Engineer: The target is a YolD-like family protein from Parolsenella, possibly just one domain of it: MPFSALNGYYDLVREQERTAEPRHAMTEERAERISRMLARLRKGDVISVVHYAHSAYVTTSGVVRQVDATFRTLELAGRGAAPGPRILFEDIWELDWQR

The starting minibinder has 83 residues: DDDDEDKVFSIMAKFLARMMLDLEEKLEKRAGGKKARKLKKKLRRLIKKLRRLKRRDPKKFRREFRKLFREFRKLRREVKKAQ

Backbone model:
Amino acid sequence: MPFSALNGYYDLVREQERTAEPRHAMTEERAERISRMLARLRKGDVISVVHYAHSAYVTTSGVVRQVDATFRTLELAGRGAAPGPRILFEDIWELDWQR
Amino acid sequence: DDDDEDKVFSIMAKFLARMMLDLEEKLEKRAGGKKARKLKKKLRRLIKKLRRLKRRDPKKFRREFRKLFREFRKLRREVKKAQ
Repeated sequence: MPFSALNGYYDLVREQERTAEPRHAMTEERAERISRMLARLRKGDVISVVHYAHSAYVTTSGVVRQVDATFRTLELAGRGAAPGPRILFEDIWELDWQR
Repeated sequence: DDDDEDKVFSIMAKFLARMMLDLEEKLEKRAGGKKARKLKKKLRRLIKKLRRLKRRDPKKFRREFRKLFREFRKLRREVKKAQ
């Protein structure tokens, strides 16, 4: 399946590009607001995050495990031994405290 | 306080940097033309300006960041027109 498998890969990539949700137009004011929220987050906070993942916005909820200012990642607690979601700060569109 | 403000500015810069890199990726996918190369050069200059933006003076950072954000949005519109 030399070129047939490769062509199928290209078709899948093109299909995702056709159906991909475009990124929202970030404004200066929103970027600052989300940035201030991220700076205030603490381990243990229960939050809901709307963020861009691959080709669309998704909502992820969870308990903050780490806010890593060096790598600009928000990590939520996973279930059991599995690692939790890691979300790049710059992919975040909306952030809300649940408690 | 001062540490929280620096964190805020650092994150704000990352938001803009991501948008600039996304636009650079779109430009790299295009066939090379004289106009596309000029737009790539403008975008790379903006990325360099953003990387050099100092965060020690909050008023200056906000003023310069606002200028960079406006320049980026103008460039993004130019890229859209060139499609």

How does it sit?

Analyst: All structures and binding outcomes here are computed, not measured. The binder's first helix lies along a target helix, with Val8, Ile11 and Met12 around the target's Ser35. Binder Phe15 nestles among target Met26, Ala31, Ile34, Phe89 and Glu90. From the binder's third helix, Phe65 and Phe69 meet target Glu28. Salt bridges include binder Glu5 to target Arg36 and binder Arg18 to target Glu90. This design is the first template, the running best on which each variant is built.

Engineer: Does F15V+M19Q+F69L hurt binding?

Analyst: Yes, predicted binding falls sharply, and the variant finds no reliable placement. Binder Phe15, Met19 and Phe69 all touch target Met26 in the template. Shrinking both rings and making the methionine polar probably strips away nonpolar contact, though the blame cannot be divided.

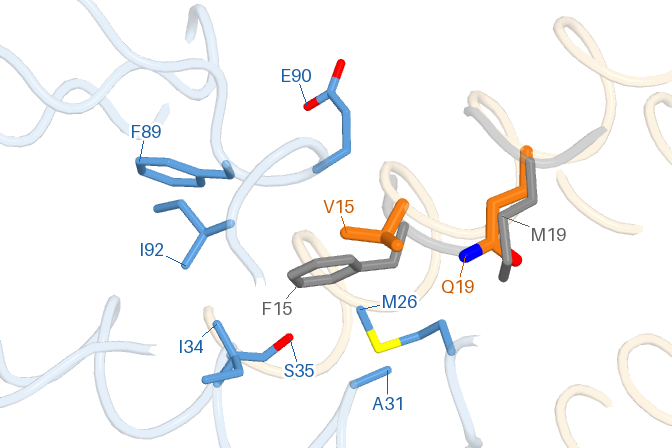
F15V and M19Q laid onto the template's pose near target Met26, Ile34 and Phe89, with old side chains gray, new ones orange and target residues blue. Here and below, any dashes link polar atoms that lie close in one sampled model; the description keeps to bonds found in a majority of the models.

Engineer: Does K14N represent an improvement?

Analyst: Yes, a large predicted improvement. Binder Lys14 lies against target Arg72, and asparagine keeps that contact without a positive charge, which plausibly relieves repulsion. The third helix also trades partners: binder Arg73 gains a salt bridge to target Glu28, while binder Arg62 loses its bridge to Glu32 and its proximity to the like-charged Arg36. This becomes the template.

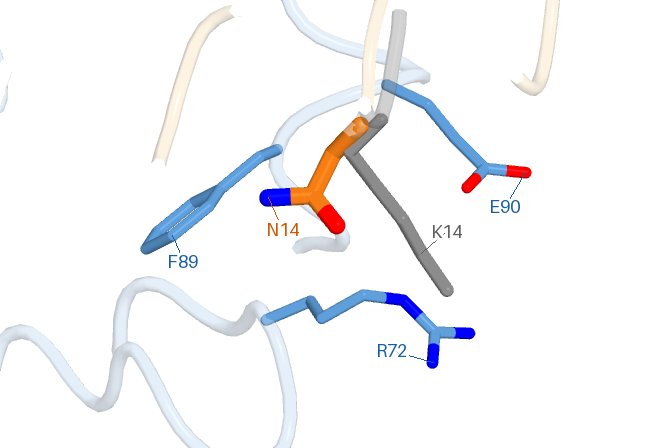
K14N with target Arg72, Phe89 and Glu90.

Engineer: Does E5D+R18E+R73K leave binding better or worse than the template?

Analyst: Worse, by prediction. Binder Asp5 and Lys73 preserve the salt bridges to target Arg36 and Glu28. Reversing the charge at binder position 18 ends an unfavorable pairing with target Arg23, but turns the bridge with Glu90 into a meeting of two acids. That may contribute, although it is not isolated.

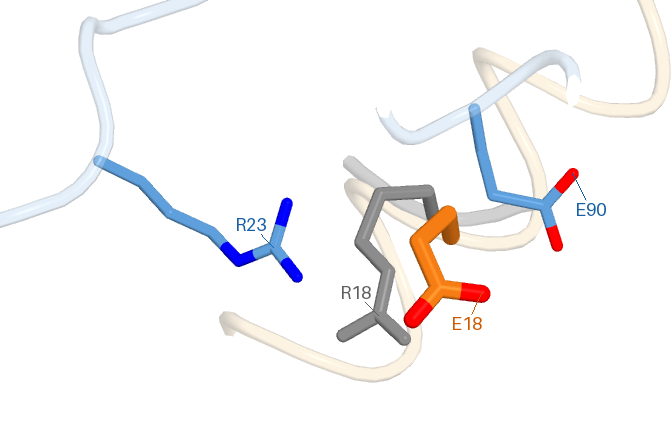
R18E with target Arg23 and Glu90.

Engineer: Should I expect K38R+D57Q to leave binding intact, or change it?

Analyst: Expect a change for the better. Binder position 38 is in the second helix and 57 is in a loop, and neither holds a lasting contact with the target before or after. The contacts do not explain the gain. Both substitutions join the template.

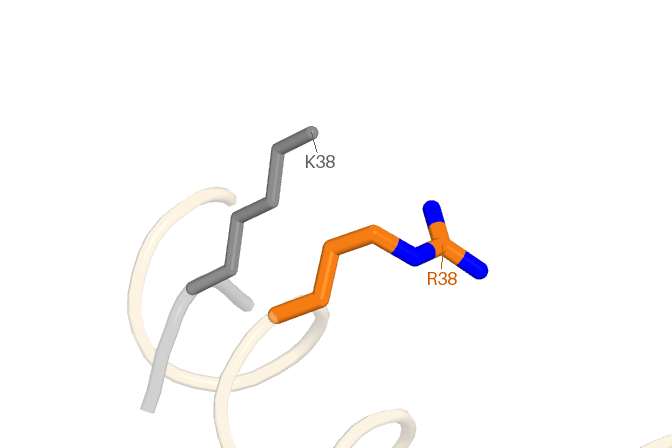
K38R, with no target residue near enough to draw.

Engineer: Tell me whether V8D+F69K affects binding.

Analyst: It seems to: predicted binding weakens greatly, and the docking becomes uncertain. Binder Val8 rests against target Ser35 and Arg36, and binder Phe69 against Glu28. The new charges look complementary on paper, but charged groups are costly to pull out of water, which may outweigh any attraction.

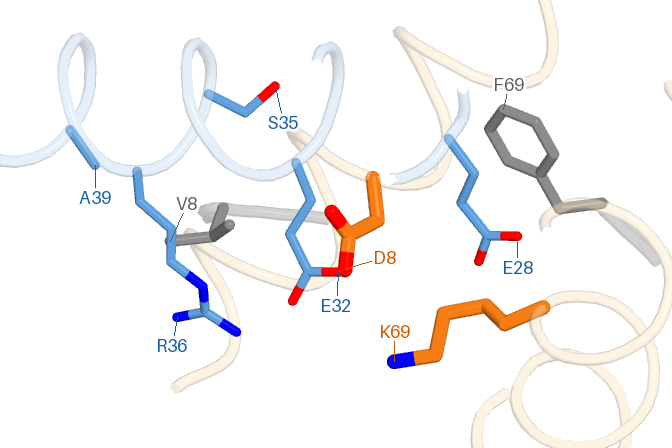
V8D and F69K laid onto the template's pose near target Glu28, Ser35 and Arg36.

Engineer: Tag E5Q+I11L+R66H as better, worse or a tie.

Analyst: Worse, and the predicted drop is large. Binder Gln5 only grazes target Arg36, where glutamate formed a salt bridge. Binder His66 gives up a faint contact with Glu28, and binder Arg76 loses its hydrogen bond to the target's Met26 backbone. Leu11 keeps isoleucine's target neighbors, Ser35, Leu38, Ala39 and Phe89, though its different branching might fit them less well.

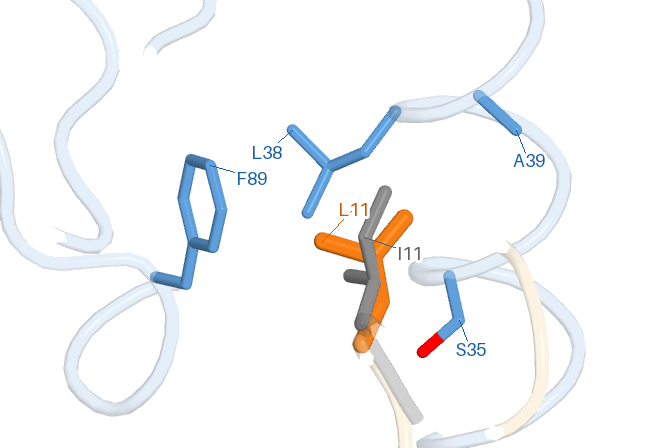
I11L with target Ser35, Leu38, Ala39 and Phe89.

Engineer: Does E5Q+R66A+R76K hurt binding?

Analyst: Yes, it is predicted to, though less severely. Binder position 5 again loses target Arg36, and Ala66 sits clear of the target. Binder Lys76 abandons the Met26 backbone and takes over the Glu28 salt bridge from Arg73. Both E5Q variants suggest that the acid is useful, but both also disturb positions 66 and 76.

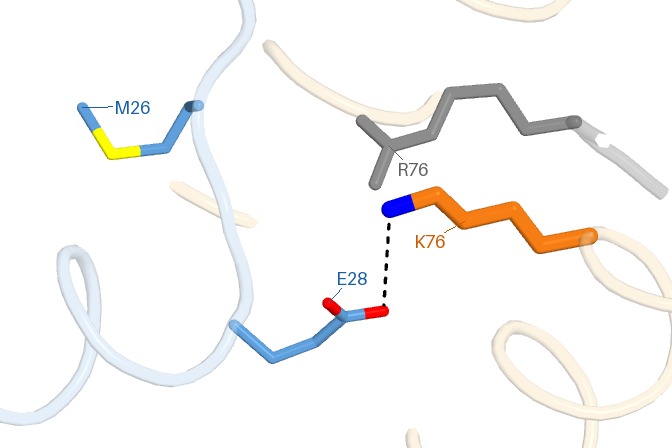
R76K with target Met26 and Glu28.

Engineer: Is F15Y+D22N an improvement?

Analyst: No, a large predicted regression. Binder position 22 merely brushes target Arg23 either way. Tyr15 keeps phenylalanine's contacts and adds hydrogen bonds to the backbone of target Phe89 and Ile92. Extra bonds need not pay for burying a hydroxyl in a mostly nonpolar pocket, though losing Asp22's charge could also matter.

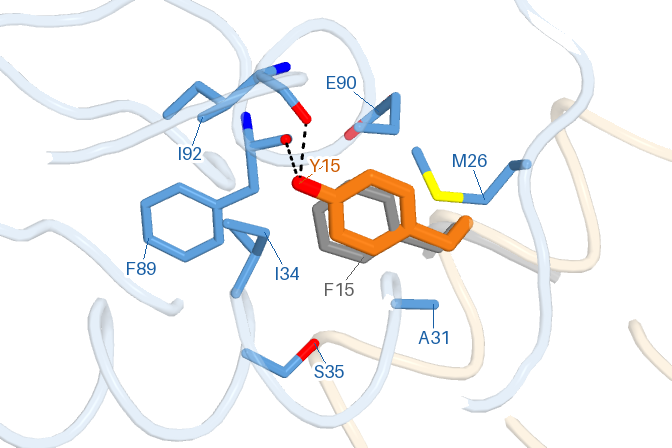
F15Y with target Met26, Ile34, Phe89 and Ile92.

Engineer: Does V8L leave binding better or worse?

Analyst: Much worse in the prediction. Binder Leu8 touches target Ser35 and Arg36 just as valine does, while binder Lys7 now lies near the like-charged target Arg42. Leucine's shape may sit awkwardly here, but the contacts say little about why the loss is so large.

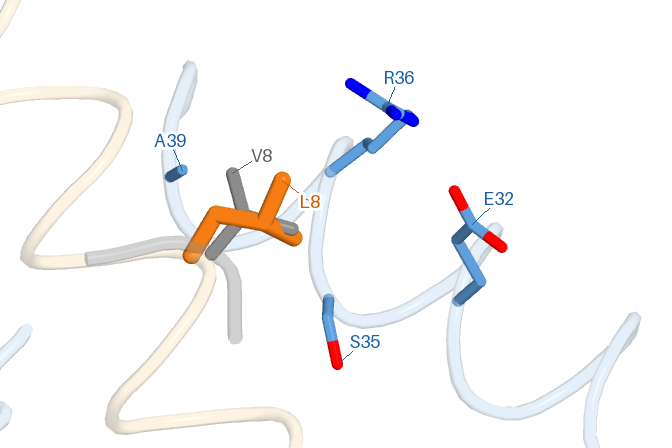
V8L with target Glu32, Ser35, Arg36 and Ala39.

Engineer: Should I expect F15L to leave binding intact?

Analyst: Expect it to change, very much for the worse. Binder Leu15 still reaches target Ala31, Phe89 and Glu90, but loses Met26 and Ile34. This lone substitution suggests that being hydrophobic is not enough, and that the pocket needs the ring's reach and breadth.

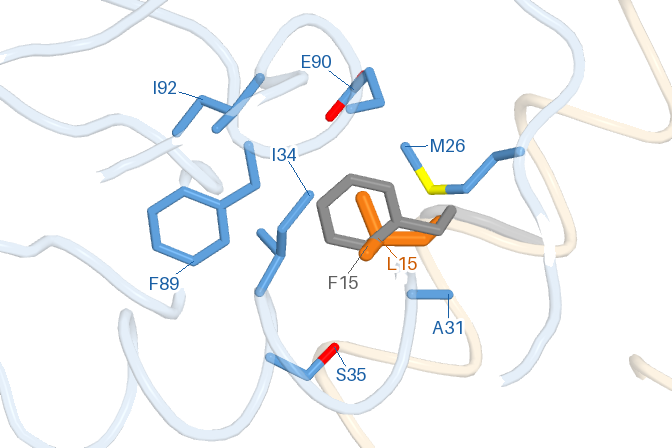
F15L with target Met26, Ala31, Ile34 and Phe89.

Engineer: Does F15L+F69L affect binding?

Analyst: It seems to: predicted binding weakens, though less than with F15L alone. This time binder Leu15 keeps target Ile34 but loses Met26 and Phe89. Binder Leu69 stays against Glu28, binder Met19 gains Thr27, and binder Arg76 releases the Met26 backbone. The smaller residue at 69 may let the binder settle differently, without making up for the missing ring at 15.

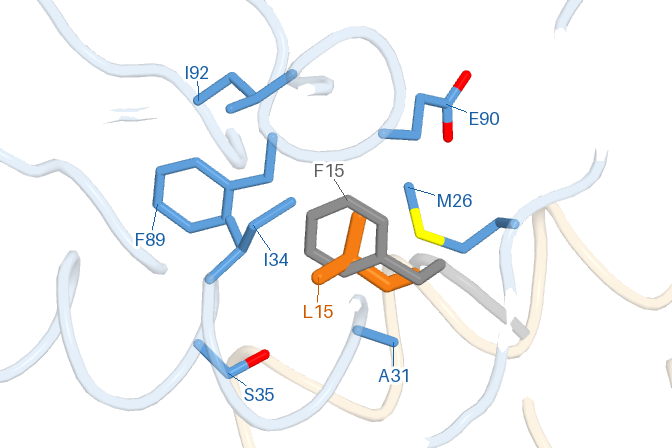
F15L in the paired variant, with target Met26, Ala31, Ile34 and Phe89.

Engineer: How would you tag E5K+I11L+F15T: better, worse or a tie?

Analyst: Worse by a wide predicted margin, with no dependable binding arrangement. On the template's geometry, binder Lys5 would face target Arg36 with the same charge, Leu11 would reshape the contact with Leu38, and small, polar Thr15 would leave the pocket underfilled. Any of these could contribute.

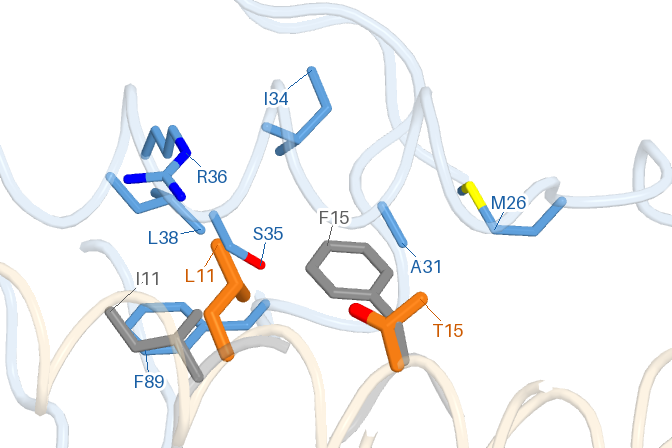
F15T and I11L laid onto the template's pose near target Met26, Ile34, Leu38 and Phe89.

Engineer: Does M12R hurt binding?

Analyst: Yes, badly, according to the prediction. Binder Arg12 retains methionine's contacts with target Glu32 and Ser35, including the backbone hydrogen bond to Ser35, but forms no salt bridge with Glu32. The binder shifts, and its Arg76 loses the target's Met26 backbone. I infer that a bulky charged group is hard to accommodate here.

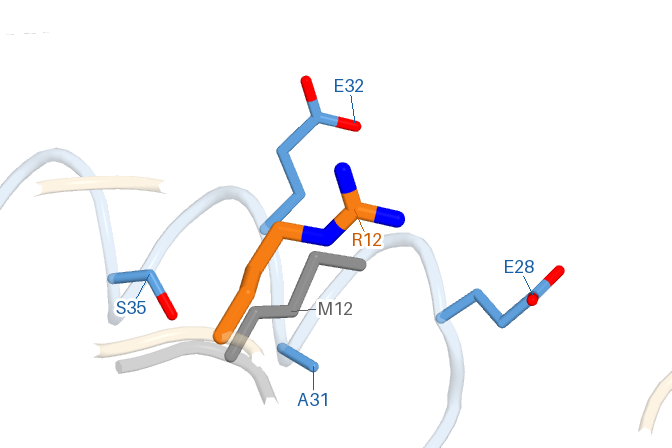
M12R with target Glu28, Ala31, Glu32 and Ser35.

Engineer: Does F15L+R66K+F69E improve binding?

Analyst: No, it is a steep predicted regression, and the binder's position is unresolved. F15L is already costly alone, and binder Glu69 would put an acid where a ring rests against target Glu28. R66K conserves the charge at a marginal contact, so it seems the least likely cause.

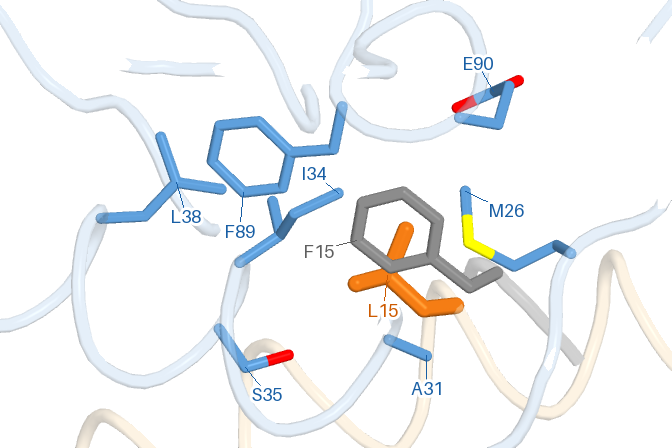
F15L from the triple variant, with target Met26, Ile34, Leu38 and Phe89.

Engineer: Does V8Y+R18E+M19I leave binding better or worse than the template?

Analyst: Better, as modelled. Binder Tyr8 keeps target Ser35 and Arg36, and also lies against Glu32 and hydrogen-bonds to it. Binder Ile19 extends methionine's contact with Met26 to Thr27 and Glu28. Binder Asp4 gains a salt bridge to target Arg42, although Lys7 also approaches that arginine, and Phe15 loses touch with Glu90.

Binder Glu18 escapes target Arg23 but sits near the acidic Glu90. Since R18E also appears in a weaker variant, it may simply be tolerated. The broader contacts at 8 and 19 are a plausible explanation, but no substitution can be credited alone. All three enter the template.

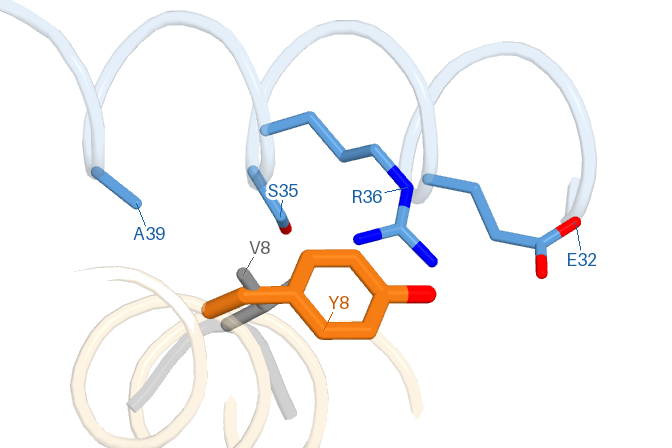
V8Y with target Glu32, Ser35, Arg36 and Ala39.

Engineer: Should I expect K7M+Y8L to preserve binding or change it?

Analyst: Expect a large change for the worse, with no trustworthy docked structure. Binder Lys7 touches target Ala39 near Arg42, so methionine would remove a like-charge pairing. However, Leu8 cannot make tyrosine's hydrogen bond to target Glu32. Leucine's earlier result at this position makes it the likelier cause, without clearing K7M.

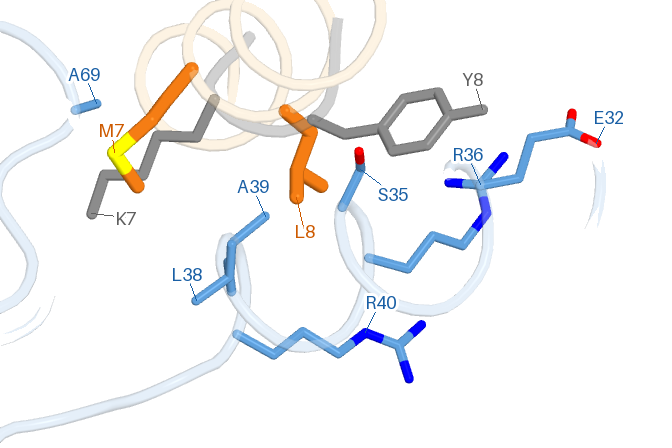
Y8L and K7M laid onto the template's pose near target Glu32, Ser35, Arg36 and Ala39.

Engineer: Which design is best overall?

Analyst: The one carrying V8Y+K14N+R18E+M19I+K38R+D57Q. It has a confidently modelled interface and is predicted to bind far better than the start.

Its sequence is: DDDDEDKYFSIMANFLAEIMLDLEEKLEKRAGGKKARRLKKKLRRLIKKLRRLKRRQPKKFRREFRKLFREFRKLRREVKKAQ

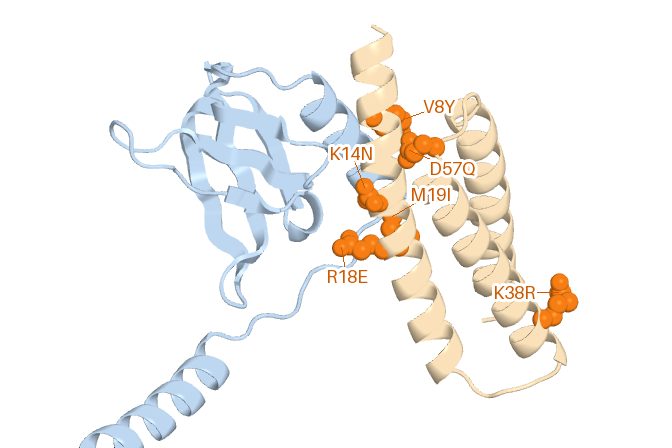
The final complex, with the target pale blue, the binder pale orange and side chains that differ from the start as orange spheres.

Engineer: What does this target want from a binder?

Analyst: The predictions favor a first helix with phenylalanine at 15, filling the pocket of target Met26, Ala31, Ile34 and Phe89, supported by Ile11 and Met12 around target Ser35. Opposite target Arg72, they strongly prefer neutral asparagine to lysine at binder position 14. Tyrosine at 8, reaching target Glu32, and isoleucine at 19, beside target Met26, are favored as part of a group.

At the edges, the best model pairs binder Asp4 and Glu5 with target Arg42 and Arg36. Its third helix surrounds target Glu28 with Phe69, Phe72 and a salt bridge from Arg76.

The predictions argue against smaller side chains at 15, leucine at 8 and arginine at 12. Less directly, they disfavor tyrosine at 15, charges at 8 or 69, and losing the acid at 5.